Designing a minibinder against LptE

The target is the LPS-assembly lipoprotein LptE from unclassified Candidatus Tectomicrobia.

Target sequence: MKRLRAGGGARLMGVLLVLLGGCGYTLEGTRRPASLGDARSIAIPIIANHTRESGLERTLTTAVRERFLLDGRLRLVDPAEADLLLEASVREYRLDPIGFSAADQVRRYRILIRTRVFLRDTQRGRSILDQEIDSESEFNISAAIGSSETARSSATSAASTRFAEDLLSLVLEGF

Starting binder: DEEEFFRELYDLFKYYAENRDDKAFLLIRRLTRKYFKSGKRRDRFKDFLKNNGYYDSYDGKFYYDYFIKNR

A model of the two together, with the target as the first chain:
Amino acid sequence: MKRLRAGGGARLMGVLLVLLGGCGYTLEGTRRPASLGDARSIAIPIIANHTRESGLERTLTTAVRERFLLDGRLRLVDPAEADLLLEASVREYRLDPIGFSAADQVRRYRILIRTRVFLRDTQRGRSILDQEIDSESEFNISAAIGSSETARSSATSAASTRFAEDLLSLVLEGF
Amino acid sequence: DEEEFFRELYDLFKYYAENRDDKAFLLIRRLTRKYFKSGKRRDRFKDFLKNNGYYDSYDGKFYYDYFIKNR
Repeated sequence: MKRLRAGGGARLMGVLLVLLGGCGYTLEGTRRPASLGDARSIAIPIIANHTRESGLERTLTTAVRERFLLDGRLRLVDPAEADLLLEASVREYRLDPIGFSAADQVRRYRILIRTRVFLRDTQRGRSILDQEIDSESEFNISAAIGSSETARSSATSAASTRFAEDLLSLVLEGF
Repeated sequence: DEEEFFRELYDLFKYYAENRDDKAFLLIRRLTRKYFKSGKRRDRFKDFLKNNGYYDSYDGKFYYDYFIKNR
């Protein structure tokens, strides 16, 4: 009898349209925020490093540049030629213990990378984005000397890849 | 005097870096495009930044590269 509980057929149509719109009418990477206008190029200078983690700026910058290069919707160019200038500054690199052994020894960490990002339309000199992005990963501590540093380095790279993916989505998809 | 201009320009770089002000961006671009047409002028400002310990900072090096060197 009652496959649907609608006060009227118009409300069922409205709900269905919202669901279809949310389910797949907009493909990731097929549209871009109006704030980008007709910009076709971007410059991504080395990220400023305000942390004590040496080399983090290179890890983050490489991840971001590679992600934008692989995406291809914006051409990576030198800053002097770019329609868009993306600056970033990493403000915090933090290790939080999140797991312990029975003997109360730390066995697992979470890495937090906190980065402030700025996007500017260089032709108009107008700011488009000014946001903070948190990027996280986790790693385990091993009893073997050196293997925990390798795990930390790999987790830092993973967090940097997550940062690059989140930044790409923010710039090109608005979220 | 040129040294006074260099100090004011570096202060403007710092102001821009901290505030991200649109008018500061456009002012820096106008000033740097007008003044730094010659390699000698560019080199003197780079030397000013180095001699004062500013060049190794992001605010000195990146904005020199962006507004002046890579122009």

All structures here are computer models, so every effect on binding is a prediction, not a measurement.

The first mutant pairs R20->K with L26->Y and is predicted to impair binding relative to the starting binder, our initial reference. In its loop, K20 keeps the arginine's salt bridge with the target's E87, its contact with F118 and its backbone hydrogen bond to R120. On helix 2, Y26 rests on target G125 as leucine did and adds a hydrogen bond to the R124 backbone. These contacts don't explain the decline.

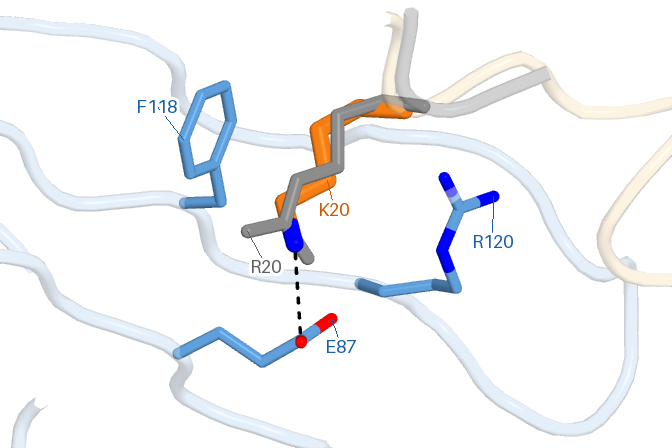
R20->K near target E87, F118 and R120, with the old side chain gray, the new one orange and target residues blue. These views use one predicted model apiece and draw its polar contacts as dashes; a bond that most other predictions lack is treated as absent in the text.

With R29->K and Y58->F, computed binding goes down. In the reference, R29 on helix 2 hydrogen bonds to the backbone of target T122, while Y58 on helix 4 lies against A48 and bonds to E87. Lysine is shorter and phenylalanine has no hydroxyl, so either bond could suffer, but the mutant's placement is too uncertain to tell.

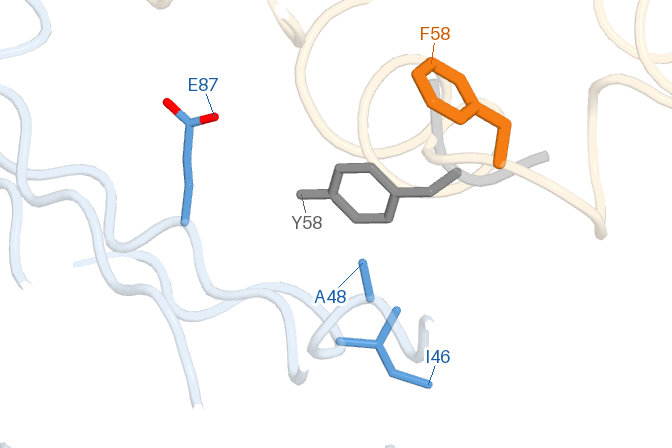
Y58->F with target I46, A48 and E87.

F25->L plus Y66->F comes out far behind in the prediction, with no reliable binding position. The binder's F25 covers target R120 and G125 from helix 2, and Y66 meets P79 and L85 from helix 4. Losing the broad ring at 25 or the hydroxyl at 66 could be responsible.

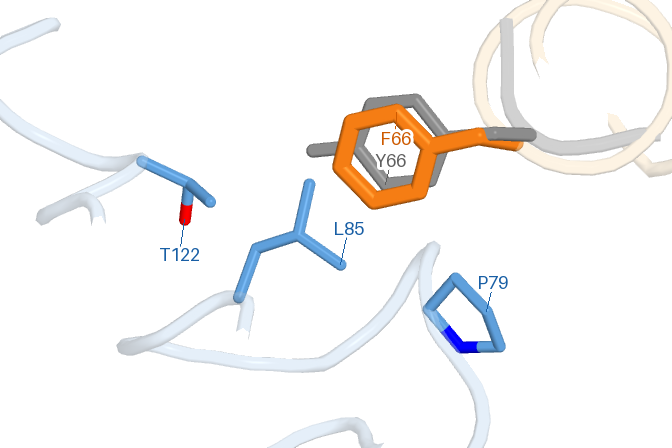
Y66->F beside target P79, L85 and T122.

Combining R29->W with Y66->F is predicted to impair binding severely, and again the model cannot settle the complex. A rigid tryptophan may struggle to reproduce arginine's reach to the target's T122 backbone. Y66->F is common to this mutant and the previous one, but neither isolates it.

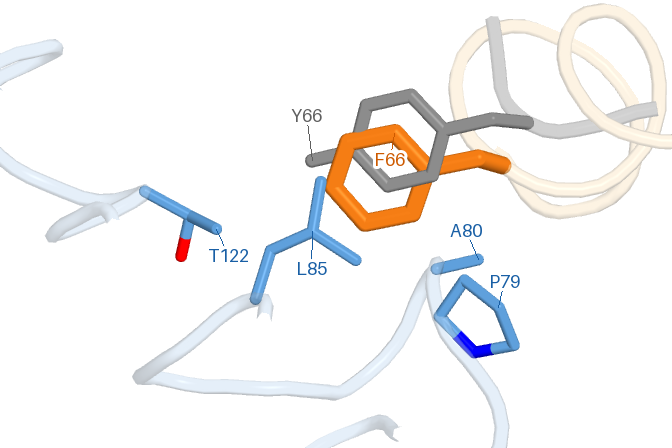
Y66->F among target P79, A80, L85 and T122.

Computed binding goes down sharply for R20->M with R29->E, leaving no dependable arrangement to inspect. Methionine cannot form a salt bridge with target E87, and glutamate cannot donate a hydrogen bond to the T122 backbone, so two polar links are probably lost.

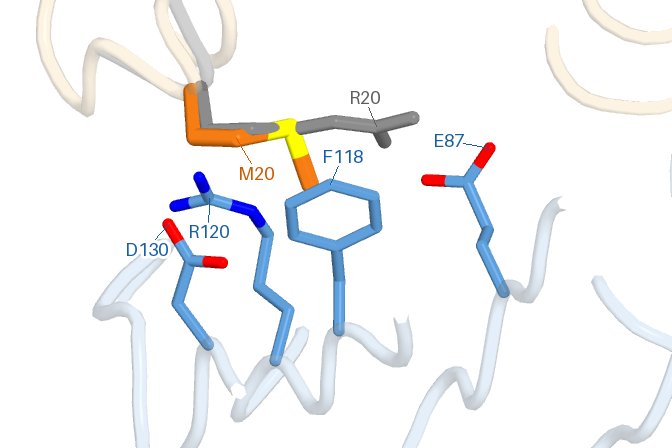
R20->M laid onto the reference pose, near target E87, F118 and R120.

The R20->D, L26->F mutant comes out well behind in the prediction and finds no convincing fit. Aspartate would put a negative charge where arginine paired with the target's negative E87. Repulsion is a plausible cause, though the bulkier ring over target G125 may contribute.

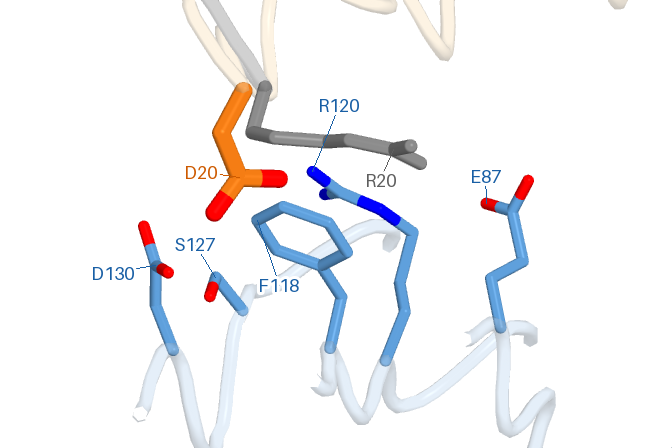
R20->D superimposed on the reference pose, with target E87, R120 and D130.

Y58->M alone is predicted to impair binding. Methionine touches target H50, giving up tyrosine's contact with A48 and hydrogen bond to E87. The binder's Y63 also stops packing against E87. New bonds from binder Y16 to target E87 and binder D22 to target S127 apparently don't compensate.

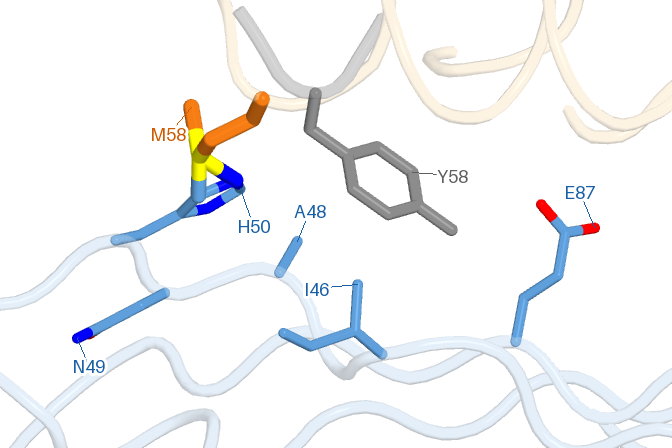
Y58->M with target A48, H50 and E87.

With N70->D, computed binding goes up, and this mutant becomes the reference. The asparagine, in the binder's tail, only grazes target P79 and A80, and the aspartate only grazes A80. Such faint contacts offer no explanation for the gain.

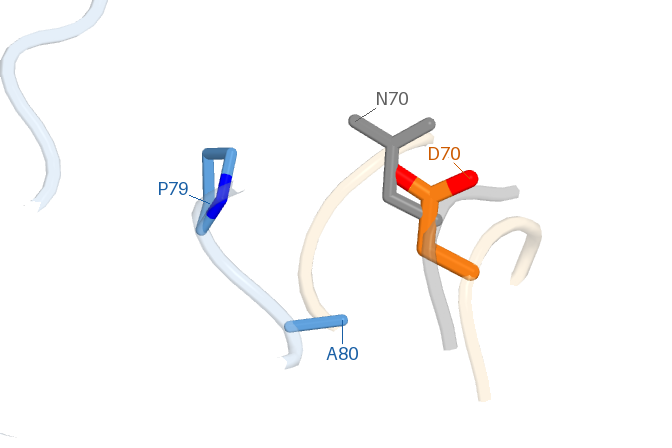
N70->D next to target P79 and A80.

Y66->I comes out behind in the prediction. Isoleucine keeps target L85 and trades P79 for P45 and E87. Meanwhile the binder's F62 loses P45 and L85, and Y58 loses its bond to E87, although Y16 and F25 gain contacts. Isoleucine seems to take over the patch that F62 already covered.

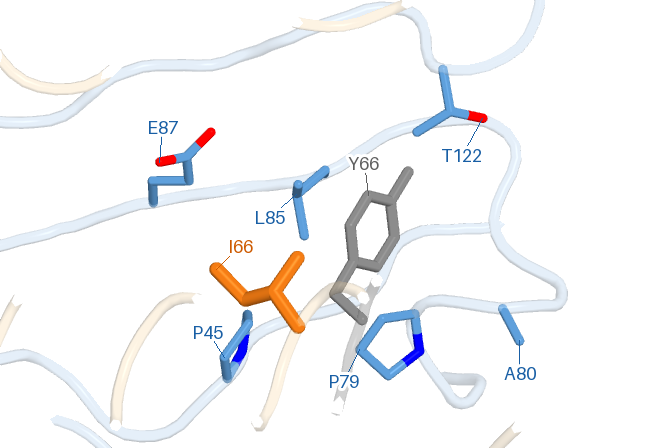
Y66->I amid target P45, P79, L85 and E87.

Pairing Y66->I with the reversal D70->N is also predicted to impair binding. I66 sits as before, with the same losses at binder F62 and Y58, and N70 merely brushes target D78. Restoring asparagine does not rescue the isoleucine, and the reference stands.

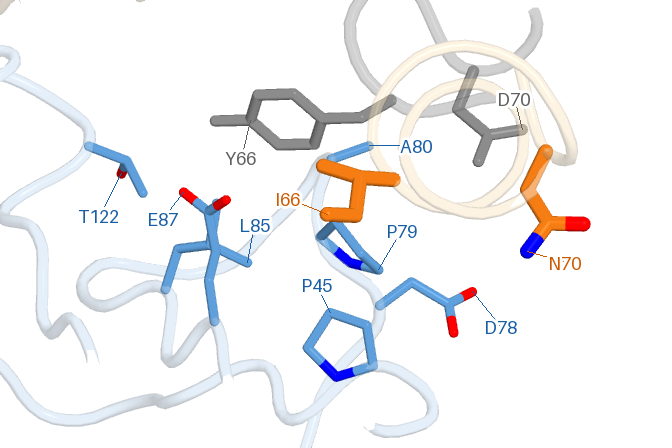
Y66->I and D70->N with target P45, D78, A80 and L85.

F62->Y together with Y66->I is predicted to improve binding, and both are carried forward. F62 lay against target P45, P79, L85 and E87, whereas Y62 concentrates on E87 and hydrogen bonds to it, leaving P45 and L85 to I66. The binder's Y16 gains a bond to E87 as Y58 and Y63 lose theirs, and helix 2 adds contacts with target T122 and R124.

Since Y66->I alone fell behind, the hydroxyl at 62 makes the difference in this background. The likely reason is a division of labor, with a polar group for the target's carboxylate and a branched hydrocarbon for its nonpolar patch. F62->Y is not tested by itself.

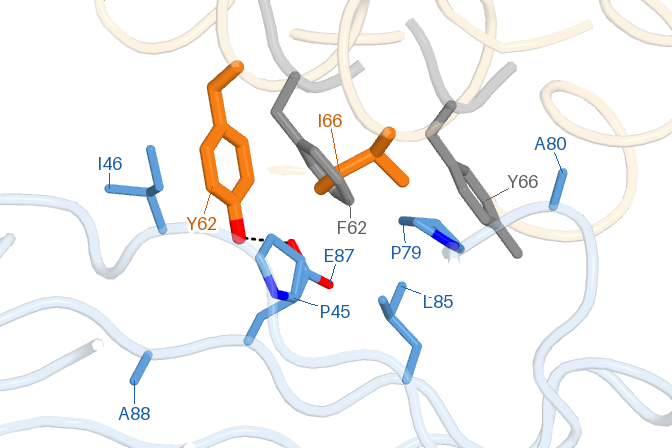
F62->Y and Y66->I facing target P45, L85 and E87.

Computed binding goes down steeply with D21->Q, and the binder's position becomes uncertain. D21 sits in the loop before helix 2 and has only marginal contact with target R120, too little to explain this. Its charge may attract that arginine, or it may help shape the loop between the binder's R20 and D22.

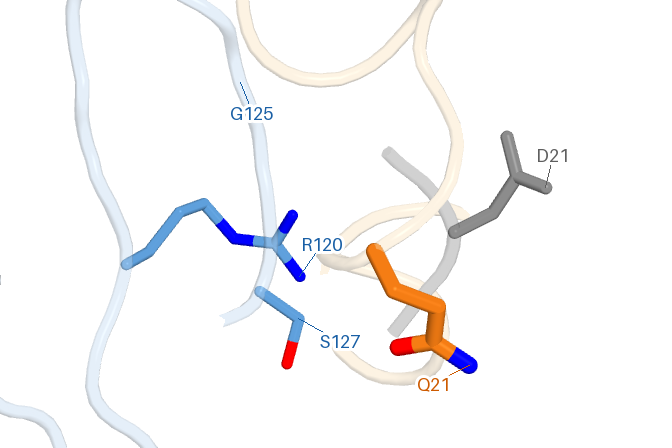
D21->Q overlaid on the reference pose, near target R120, G125 and S127.

Y16->F comes out behind in the prediction. From helix 1, the tyrosine hydrogen bonds to target E87 and R120 and leans on R120. Phenylalanine holds no lasting contact, and the binder docks differently. Only a hydroxyl has been removed, which suggests that it helps fix the binder's orientation.

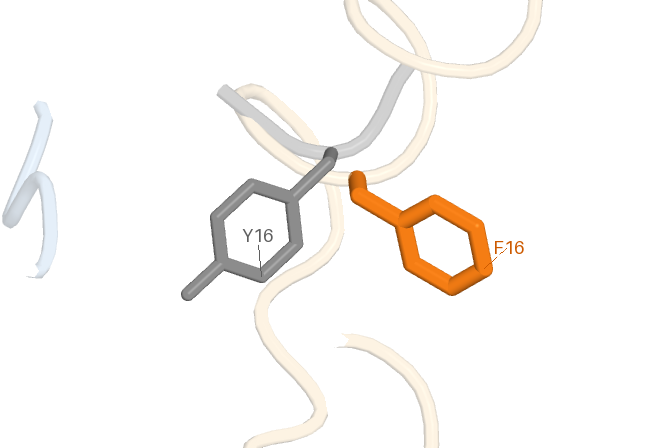
Y16->F with the old binder laid onto the new pose, and no target residue near enough to draw.

L26->H with R29->E is predicted to impair binding greatly. Leucine lay on target R124 and G125, and histidine keeps G125 while bonding to the R124 backbone. R29 only skimmed T122 and Q123 in this reference, and glutamate makes no stable contact. The binder also loses R33's bond to the target's A80 backbone and Y58's contact with A48, so the cost may be spread across the interface.

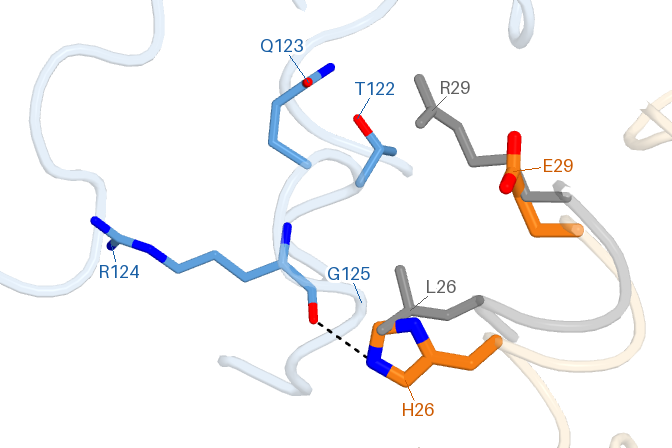
L26->H and R29->E along target T122, Q123, R124 and G125.

For Y62->M with I66->V, computed binding goes down a long way. The smaller valine still reaches target P45 and L85, but methionine touches A48 instead of bonding to E87, and binder R33 again lets go of A80. The missing hydroxyl is the obvious suspect, though valine may share the blame.

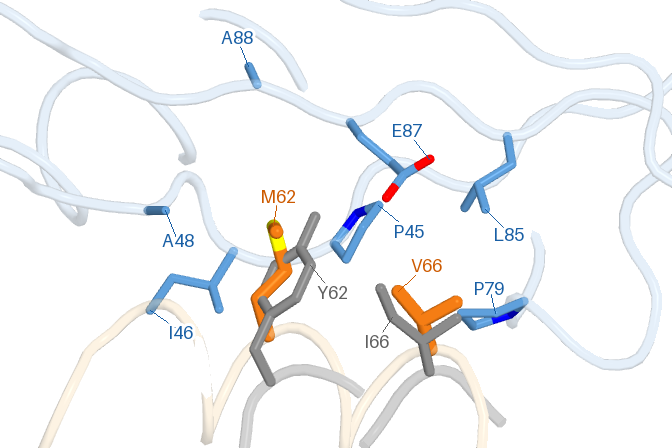
Y62->M and I66->V near target P45, A48, L85 and E87.

L27->K plus R71->L comes out ahead in the prediction and becomes the reference. Position 27 on helix 2 has no consistent target contact before or after, and the terminal residue 71 just skims target A80 in both. The one new contact, binder D70 against target D78, brings like charges together. The interface therefore doesn't account for the gain, and neither substitution can be credited separately.

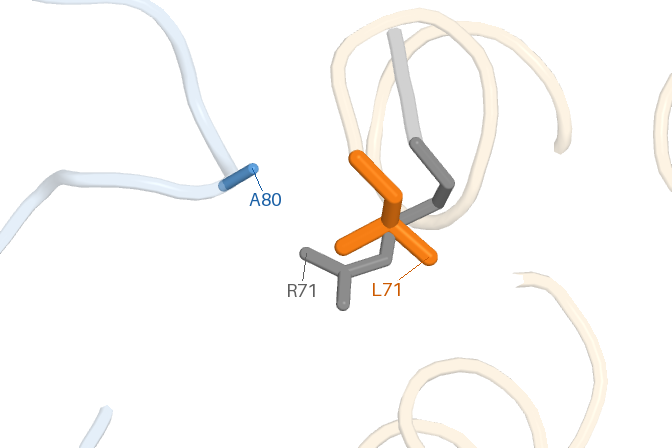
R71->L beside target A80.

L26->W with Y58->F is predicted to impair binding heavily. The binder shifts to another pose, in which W26 meets target L76 and V77 instead of R124 and G125, and F58 loses tyrosine's contact with A48. Tryptophan may be too bulky for the original site, but its effect cannot be separated from the change at 58.

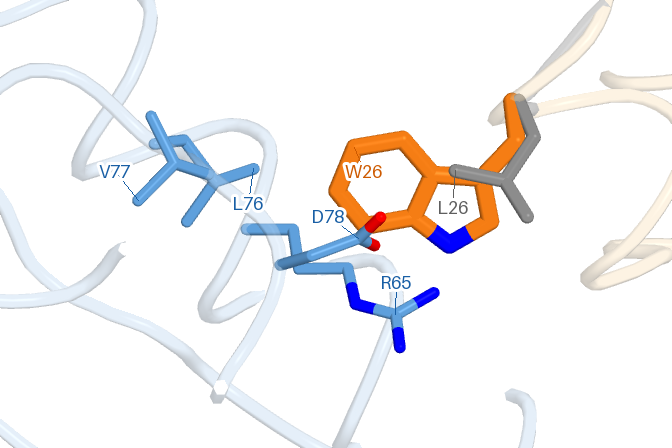
L26->W with the old binder laid onto the new pose, near target R65, L76, V77 and D78.

The best design carries L27->K, F62->Y, Y66->I, N70->D and R71->L. It comes out far ahead of the start in the prediction, with a confidently modeled interface.

Final binder: DEEEFFRELYDLFKYYAENRDDKAFLKIRRLTRKYFKSGKRRDRFKDFLKNNGYYDSYDGKYYYDIFIKDL

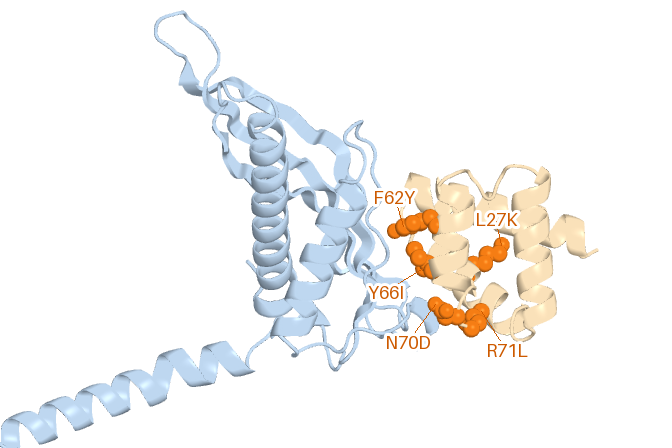
The final complex, with the target pale blue, the binder pale orange and the side chains that differ from the start as orange spheres.

The predictions favor a binder that surrounds the target's E87 and R120 with polar partners. That means tyrosine at 16 to bond with both, tyrosine at 62 and arginine at 20 for E87, and aspartate at 22 for a salt bridge with R120. Nonpolar contacts frame this center: binder I66, when paired with Y62, on target P45 and L85; F25 across L85, R120, T122 and G125; L26 on R124 and G125; and Y58 on A48. The binder's R29 and R33 donate hydrogen bonds to the target backbone at T122 and A80.

The clearest things to avoid, by these predictions, are phenylalanine at 16, glutamine in place of D21, methionine at 58, and isoleucine at 66 while 62 remains phenylalanine. Replacing R20 or R29, or putting a ring at 26, also falls behind every time, though always alongside another substitution. Away from the center, the models favor aspartate at 70 and the K27 and L71 pair, for reasons the contacts do not reveal.